User: Which surface does this nanobody cover on its target, a UspA domain-containing protein from Actinomycetes?

Target: MNGAFESTVERFGPPRHHTGRAILAGVDGSDTAMRAAAFAFGMARREGGRLIVAFVCRPSLGPAVAATVELDTAARLYEELREQIRAAAEELEVPVSFLKTFGDPYTALRDTADRSQVDTVVVGASQQAGHRFAGSVATKLIRTGHWPVLVVP

Starting nanobody: QLQLVESGGGLVQAGGSLRLSCTASGNGYDMGWFRQGPGKEREFVASIDAIEESTNYADSVKGRFTISRDNAKNTLYLQMNSLKSEDTAVYYCAASRGYYSRGLNGPEQYDYWGKGTRVTVSS

The two are predicted to dock like this:
Amino acid sequence: MNGAFESTVERFGPPRHHTGRAILAGVDGSDTAMRAAAFAFGMARREGGRLIVAFVCRPSLGPAVAATVELDTAARLYEELREQIRAAAEELEVPVSFLKTFGDPYTALRDTADRSQVDTVVVGASQQAGHRFAGSVATKLIRTGHWPVLVVP
Amino acid sequence: QLQLVESGGGLVQAGGSLRLSCTASGNGYDMGWFRQGPGKEREFVASIDAIEESTNYADSVKGRFTISRDNAKNTLYLQMNSLKSEDTAVYYCAASRGYYSRGLNGPEQYDYWGKGTRVTVSS
């Protein structure tokens, strides 16, 4: 097992309350995923709930050099998203746990949602050329049937 | 590599209290406490989830021990009250690498371990 891929969690916004709704949003840095995150923020705010935002990095299957470039790009995307999520959490006064993790997006979101016993999962529909993984992830989450799934176009 | 350093162990009389600390070189991990008594296997004591900070305890310590963490200091705590002679053990701090792990009660769920701190409860 390679230990290069370690998950992290950061907390933003006001202190978390143990009561209220828990919402999970999956983000990948796309415009569609950010619209999904914005929707999840509004939902959590209106419901007096808390938000878990998960950024799932996929390990590259390509050559080692390409994998290194992809990890550097993911790190830059993570930092950009982190600041946007931090600022929104403070502005909207929504308790946020911002998770960076690695692996298959469906598996990561499913496991996070189950462990945190979330009330709703929010994901965006991918618009990247040649990539429909966000749609596939949404379909798998719906088929699992443990939570309401909101797909944001 | 995550580094875990326990402290706070010592000799205490039965009925007494002790607080263990574990300083971590990083954050965002599921964490737990295990203990190993003389001639016994390492056993689960308590865990805390990285995302929700949900806690779980072995039945033998429920109501007497409290796990907590200070994320600003990257420090995990175990407050031990109403100590009994059977609590005598080496206590280990542990951390799990990823959220894909199932459960937090087994030592196999943890990737990083401290060297342990000894707690001796005298009658």

Expert: It covers several strands and the helix and loops beside them. The target's strands offer nonpolar Val9, Ile52 and Leu99, while Glu6 and Ser7 lie in a loop near the N-terminus. The patch is rich in arginine, with Arg11 and Arg50 on strands, Arg16 in a loop and Arg115 on the helix. Numbering runs sequentially along each chain and follows no antibody scheme. All structures and outcomes here are computed predictions, untested by experiment.

User: The binder's Tyr112, at the end of CDR3, hydrogen-bonds to target Glu6. Is Tyr112His likely to hurt the interaction?

Expert: Yes, it is predicted to hurt, and the variant has no reliable placement on the target. Histidine can also donate a hydrogen bond, but may be too short to replace this one.

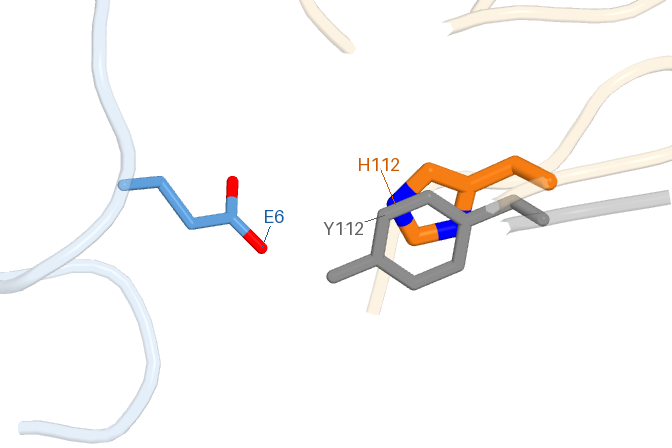
Tyr112His near target Glu6, with the old side chain gray, the new one orange and the target blue. In every panel, a dashed line is a polar contact in that particular model; a bond that most other predictions lack is treated as absent in the text.

User: Binder Ile51 touches target Arg11 and Ile52. In CDR3, Arg97 meets target Glu6 and Ser7, Tyr99 rests on target Thr101, and Ser101 grazes target Arg115. True or false: Ile51Met/Arg97Tyr/Tyr99Leu/Ser101Glu would outperform the starting design.

Expert: False, it is expected to underperform. No convincing complex emerges, and with four simultaneous mutations the loss cannot be assigned to any one.

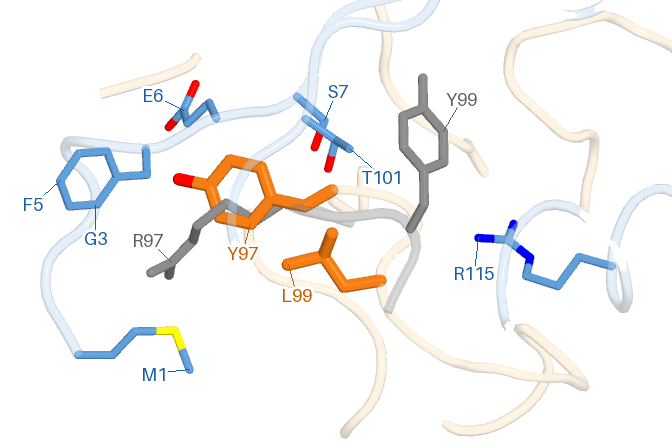
Tyr99Leu and Arg97Tyr overlaid on the earlier pose, near target Glu6, Ser7, Thr101 and Arg115.

User: In CDR2, Glu52 forms salt bridges with target Arg16 and Arg50 and leans on target Ser116, while its neighbour Glu53 pairs with target Arg11. Tell me plainly whether Glu52Tyr/Glu53Gln helps or harms binding.

Expert: It harms predicted binding and leaves the docking uncertain. Removing two negative charges that face arginines is a plausible cause, though their separate shares are unknown.

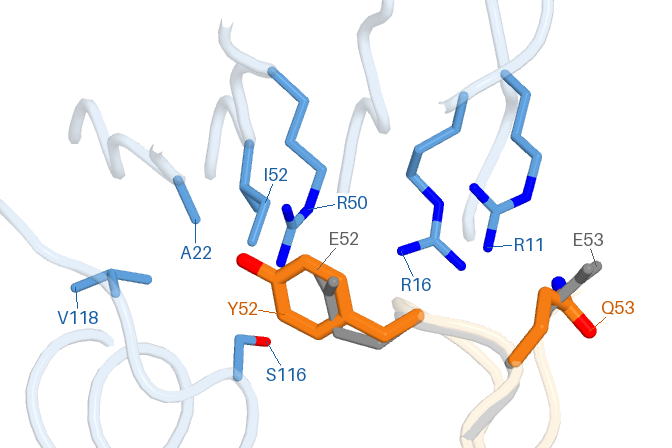
Glu52Tyr/Glu53Gln superposed on the earlier pose, with target Arg11, Arg16, Arg50 and Ser116.

User: Binder Ile51 lies against target Ile52 and has a backbone hydrogen bond to target Arg11. Sort Ile51Arg into stronger binder, weaker binder or no change.

Expert: Weaker binder, by prediction, with no dependable contacts to describe. Arginine probably fits poorly because it brings a long, positive side chain to a nonpolar spot bordered by the target's own arginines.

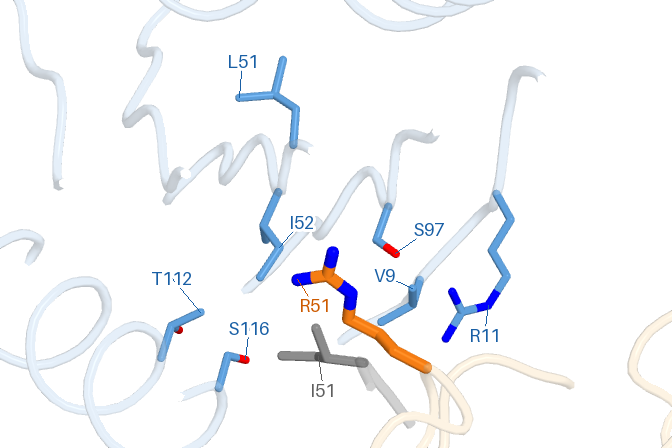
Ile51Arg laid over the earlier pose, beside target Val9, Arg11, Ile52 and Thr112.

User: Arg102 in CDR3 forms a salt bridge with target Asp111, but also sits near the like charge of target Arg110. Assess whether Arg102Tyr damages binding.

Expert: It does; modelled binding suffers, and the nanobody's position becomes unclear. In this design, the salt bridge may be worth more than relief from the nearby repulsion.

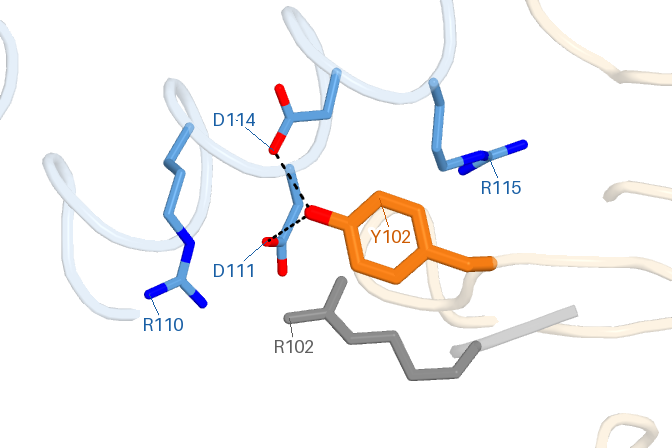
Arg102Tyr with target Arg110, Asp111, Asp114 and Arg115.

User: Would Glu52Phe alone disrupt binding? It replaces the binder glutamate that pairs with target Arg16 and Arg50.

Expert: Yes, binding is predicted to be disrupted, with no well-defined complex. An aromatic ring cannot form salt bridges, and keeping binder Glu53 apparently does not compensate. The starting sequence remains the best design so far.

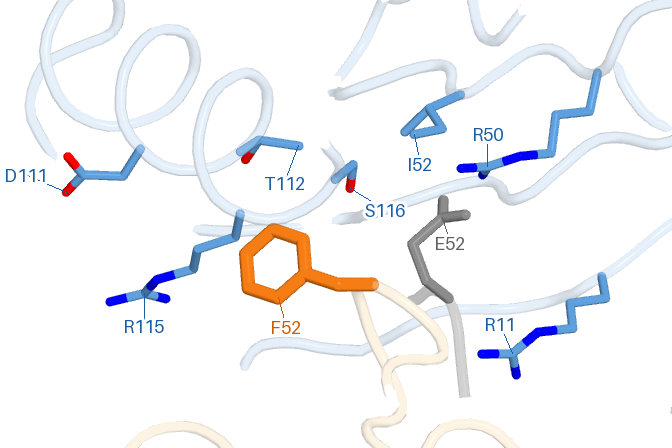
Glu52Phe among target Arg11, Arg50, Ile52 and Ser116.

User: Binder Tyr99 rests against Thr101 on a target strand. Is Tyr99His likely to hurt the interaction?

Expert: No, the computed interaction stays about the same. Histidine only brushes target Ser7, which suggests that the tyrosine's packing adds little here. The mutation is not carried forward.

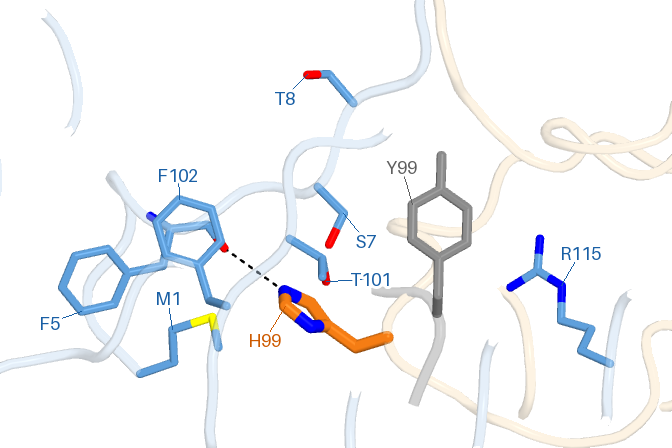
Tyr99His with target Phe5, Ser7, Thr101 and Arg115.

User: Next along CDR3, Tyr100 hydrogen-bonds to the backbone of target Phe102. True or false: Tyr100Ser would outperform the best design so far.

Expert: True, it is predicted to outperform it, and Tyr100Ser is kept. Serine itself makes only glancing contact with target Asp111 and Arg115. Elsewhere, binder Glu52 gains a hydrogen bond to target Ser116, binder Arg97 adds a backbone hydrogen bond to target Ser7, and binder Tyr99 settles against target Arg115. Removing a bulky ring may let the surrounding residues seat better.

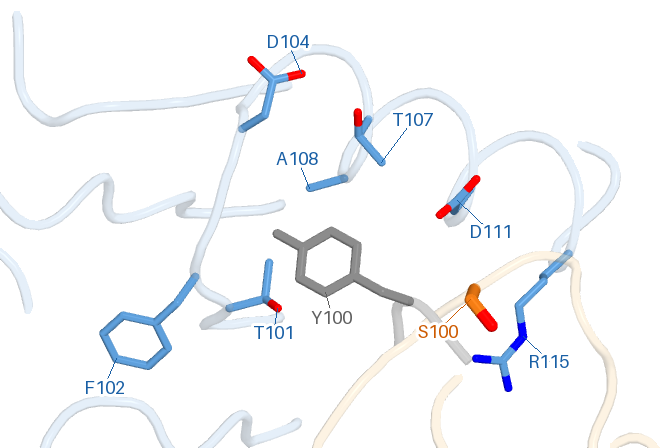
Tyr100Ser near target Phe102, Asp111 and Arg115.

User: In that design, binder Glu52 pairs with target Arg16 and Arg50 and hydrogen-bonds to target Ser116, while its backbone also bonds to that Arg16. Does Glu52Phe help or harm binding now?

Expert: It harms predicted binding severely, leaving no trustworthy pose. Phenylalanine loses in both backgrounds, probably because it supplies neither the charge nor the hydrogen-bonding atoms that suit this polar site.

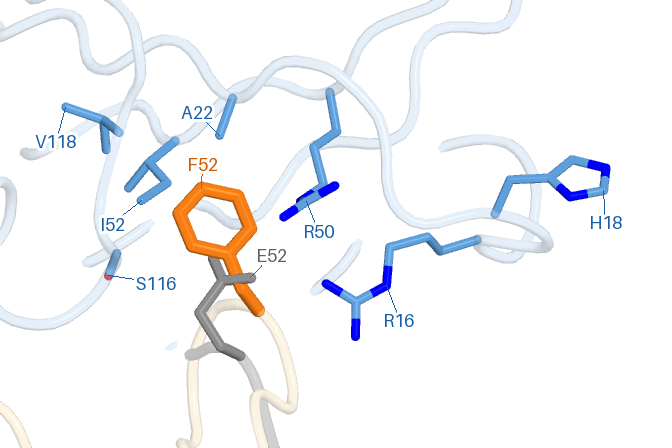
Glu52Phe with target Arg16, His18, Arg50 and Ser116.

User: Binder Tyr99 now lies against target Ser7, Val9, Leu99 and Arg115. Which bin does Tyr99Pro belong in: stronger binder, weaker binder or no change?

Expert: Stronger binder, as modelled, so it joins Tyr100Ser. Proline sits against target Asp111, and Asn27 in CDR1 picks up contacts along target Ser7, Thr8 and Val9. In exchange, binder Ile51 loses a backbone hydrogen bond and binder Glu52 a salt bridge, both to target Arg16, and binder Arg97 loses a backbone bond to target Ser7. Proline restricts the backbone, and may shape CDR3 so that CDR1 can approach more closely.

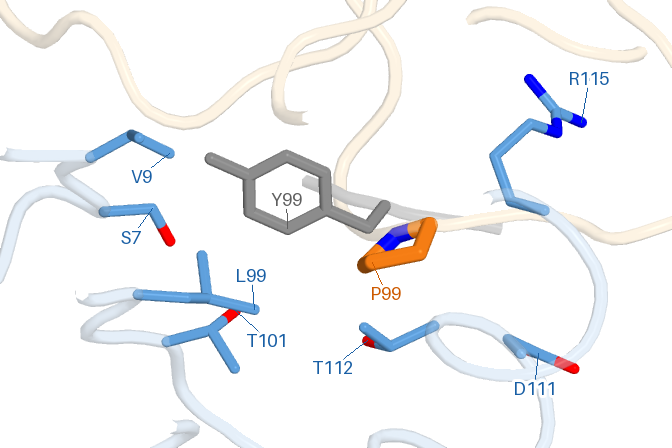
Tyr99Pro with target Ser7, Val9, Leu99, Asp111 and Arg115.

User: Binder Glu53 lies along target Arg11 and forms salt bridges with it and with target Arg16. Assess whether Glu53Asp damages binding.

Expert: It does; predicted binding suffers greatly. Aspartate retains only the salt bridge to Arg11. Binder Glu52 gains packing against target Arg50, but binder Asn27, Gly28 and Tyr29 all lose hydrogen bonds to the backbone of target Ser7. In this background, shortening the side chain by one carbon may shift the nanobody enough to loosen CDR1.

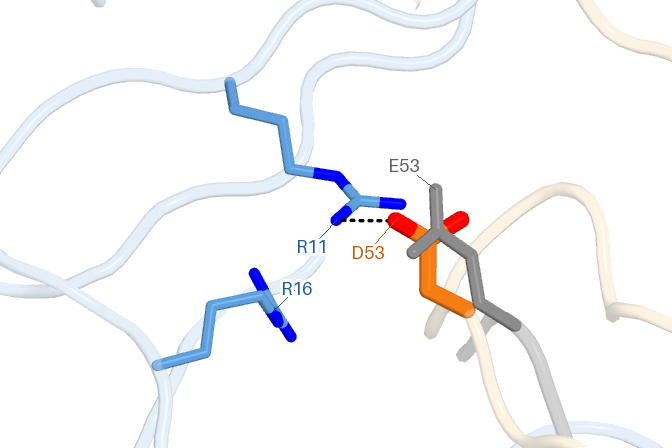
Glu53Asp beside target Arg11 and Arg16.

User: Binder Gly28 bonds to the backbone of target Ser7, and binder Pro99 touches target Asp111. In CDR2, Ile51 meets target Arg11, Ile52 and Thr112, and Glu52 holds target Arg50 and Ser116. Would Gly28Tyr/Ile51His/Glu52Gln/Pro99Asn disrupt binding?

Expert: Yes, computed binding is badly disrupted, and no credible arrangement appears. Nonpolar packing, charge and loop flexibility all change together, so the cause cannot be isolated.

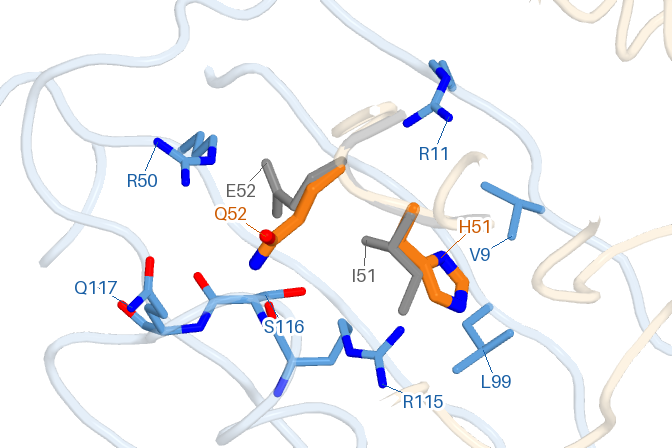
Ile51His and Glu52Gln overlaid on the earlier pose, near target Val9, Arg11, Arg50 and Ser116.

User: Binder Asn27 pairs backbone to backbone with target Ser7, touches target Thr8 and hydrogen-bonds to the backbone of target Val9. Is Asn27Arg likely to hurt?

Expert: Yes, it is expected to hurt a great deal, and the binding geometry is unresolved. A compact polar residue can lie close to the target's backbone, where arginine may be too large.

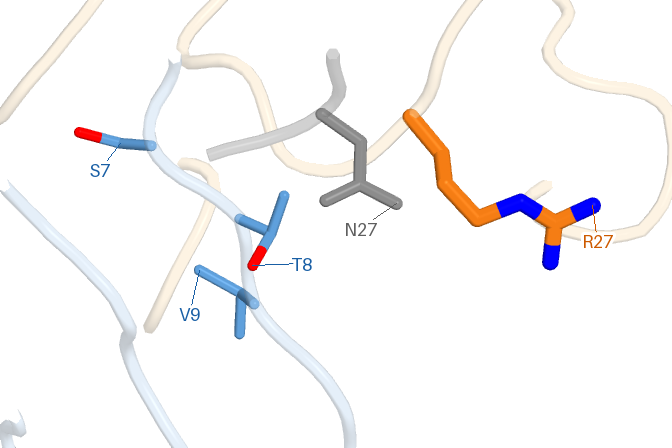
Asn27Arg alongside target Ser7, Thr8 and Val9.

User: Ser54 in CDR2 has no consistent contact with the target. True or false: Ser54Arg would outperform the best design so far.

Expert: False, the two are predicted to roughly tie, so serine stays. Arginine hydrogen-bonds to target Gln117 and the backbone of target Ser116, but approaches the positive target Arg50. Binder Glu52 regains its salt bridge to target Arg16 while losing its bond to target Ser116. The gains and costs plausibly cancel.

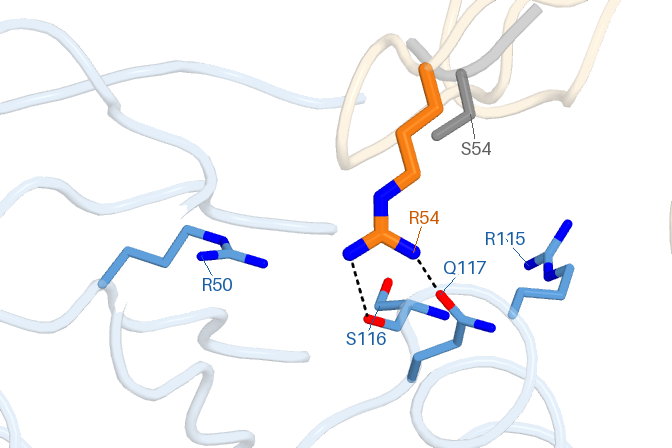
Ser54Arg with target Arg50, Ser116 and Gln117.

User: Binder Glu52 reaches target Arg50 and Ser116. Tell me plainly whether Glu52Asp helps or harms binding.

Expert: It harms modelled binding heavily, and the nanobody cannot be placed with confidence. Since the charge is unchanged, the site appears to need glutamate's reach as well.

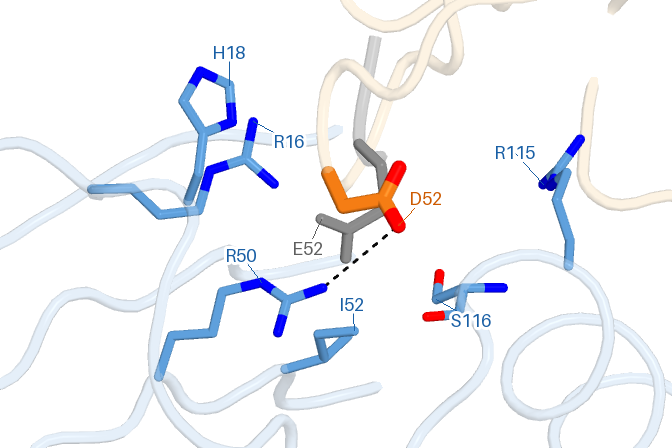
Glu52Asp near target Arg16, His18, Arg50 and Ser116.

User: Binder Gly28 and Ala50 make backbone hydrogen bonds to target Ser7 and Arg11, respectively. In CDR3, Arg102 now lacks a steady partner and Leu104 skims target Arg115. Sort Gly28Leu/Ala50Ile/Arg102Asp/Leu104Tyr into stronger, weaker or no change.

Expert: A far weaker binder, according to the prediction. With no settled pose and mutations in all three binding loops, the contacts do not reveal why.

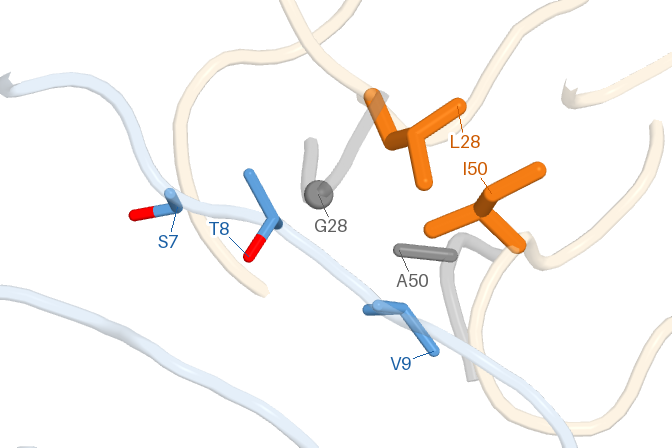
Gly28Leu and Ala50Ile, shown with target Ser7, Thr8 and Val9.

User: Binder Asn27 and Gly28 both bond to the backbone of target Ser7, and the asparagine also contacts target Thr8 and Val9. Assess whether Asn27Ser/Gly28Leu damages binding.

Expert: It doesn't; predicted binding improves, making this the best design so far. The new serine only grazes target Glu6, Ser7 and Thr8, and the leucine just brushes Ser7. Binder Tyr29 trades hydrogen bonds to target Glu6 and Ser7 for packing against target Val9 and Leu99. Binder Arg97 regains a backbone bond to target Ser7, while binder Ile51 leaves target Thr112. The new nonpolar packing may outweigh the lost bonds, but neither mutation can be credited alone.

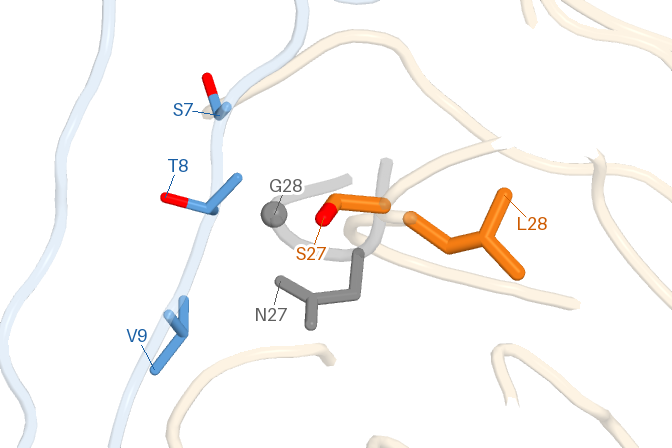
Asn27Ser/Gly28Leu beside target Ser7, Thr8 and Val9.

User: Binder Leu28 has that light contact with target Ser7. In CDR2, Ala50 bonds through its backbone to target Arg11, Glu53 pairs with target Arg11 and Arg16, and Ser54 has no regular partner. Would Leu28Gly/Ala50Leu/Glu53Asp/Ser54Arg disrupt binding?

Expert: No, it is predicted to enhance binding, and all four are kept. In CDR1, Gly28 and Ser27 hydrogen-bond to the backbone of target Ser7, although Tyr29 loses its packing. Binder Leu50 keeps the backbone bond and covers target Val9, while binder Ile51 gains target Leu99 and Thr112. Binder Asp53 pairs with target Arg11, and binder Arg54 rests on target His18 and bonds to target Gln117, despite lying near target Arg50.

Alone in an earlier design, Glu53Asp ranks far worse and Ser54Arg about level, so their effects may depend on their surroundings. Fuller nonpolar packing by CDR2 could explain the gain, but the credit belongs to the set.

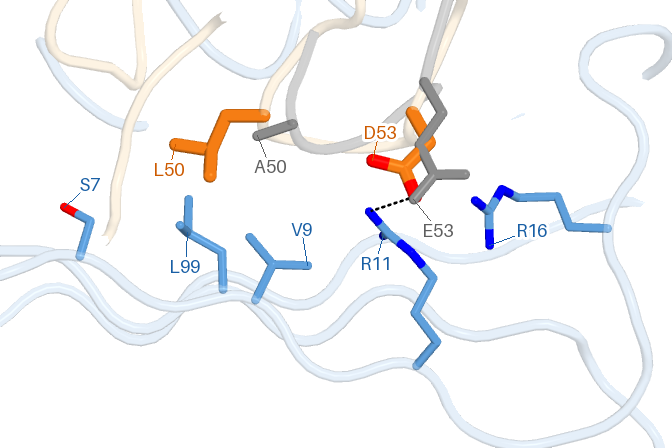
Glu53Asp and Ala50Leu with target Ser7, Val9, Arg11, Arg16 and Leu99.

User: Which design ranks best overall?

Expert: The one carrying Asn27Ser/Ala50Leu/Glu53Asp/Ser54Arg/Tyr99Pro/Tyr100Ser relative to the start. Its predicted binding is far better than the starting design's, and its interface is modelled with confidence.

Its sequence: QLQLVESGGGLVQAGGSLRLSCTASGSGYDMGWFRQGPGKEREFVASIDLIEDRTNYADSVKGRFTISRDNAKNTLYLQMNSLKSEDTAVYYCAASRGPSSRGLNGPEQYDYWGKGTRVTVSS

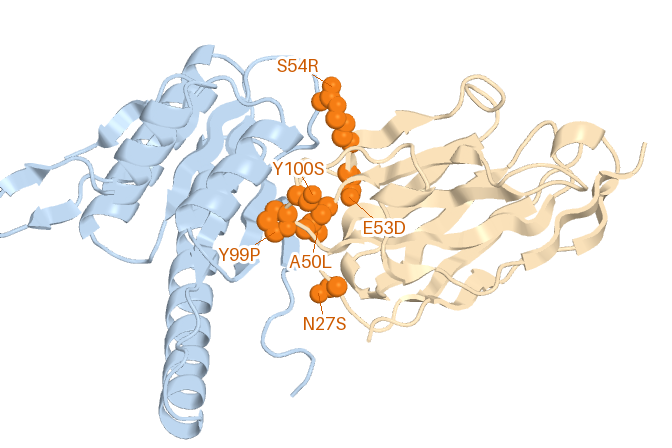
The whole final complex, with the target pale blue, the binder pale orange and side chains that differ from the start as orange spheres.

User: What does this target want from a binder?

Expert: The predictions favor a CDR2 that combines acidic and nonpolar side chains. Binder Glu52 has the charge and length to reach target Arg50 and Ser116, and an acid at binder position 53 pairs with target Arg11, with aspartate faring well only alongside other mutations. Binder Leu50 and Ile51 cover target Val9, Ile52, Leu99 and Thr112 while their backbones hold target Arg11.

In CDR1, they favor small residues such as Ser27 and Gly28 against the backbone of target Ser7, though leucine at 28 can be accommodated. In CDR3, they favor Pro99 and Ser100 over tyrosines, with the proline ending up against target Leu99 and Thr101. Binder Asp30, Asp49, Ser100, Arg102 and Leu104 gather around target Arg115.

They argue against replacing binder Glu52, even with aspartate, and against arginine at binder positions 27 or 51. Tyr112His and Arg102Tyr are also disfavored, at least in the starting design.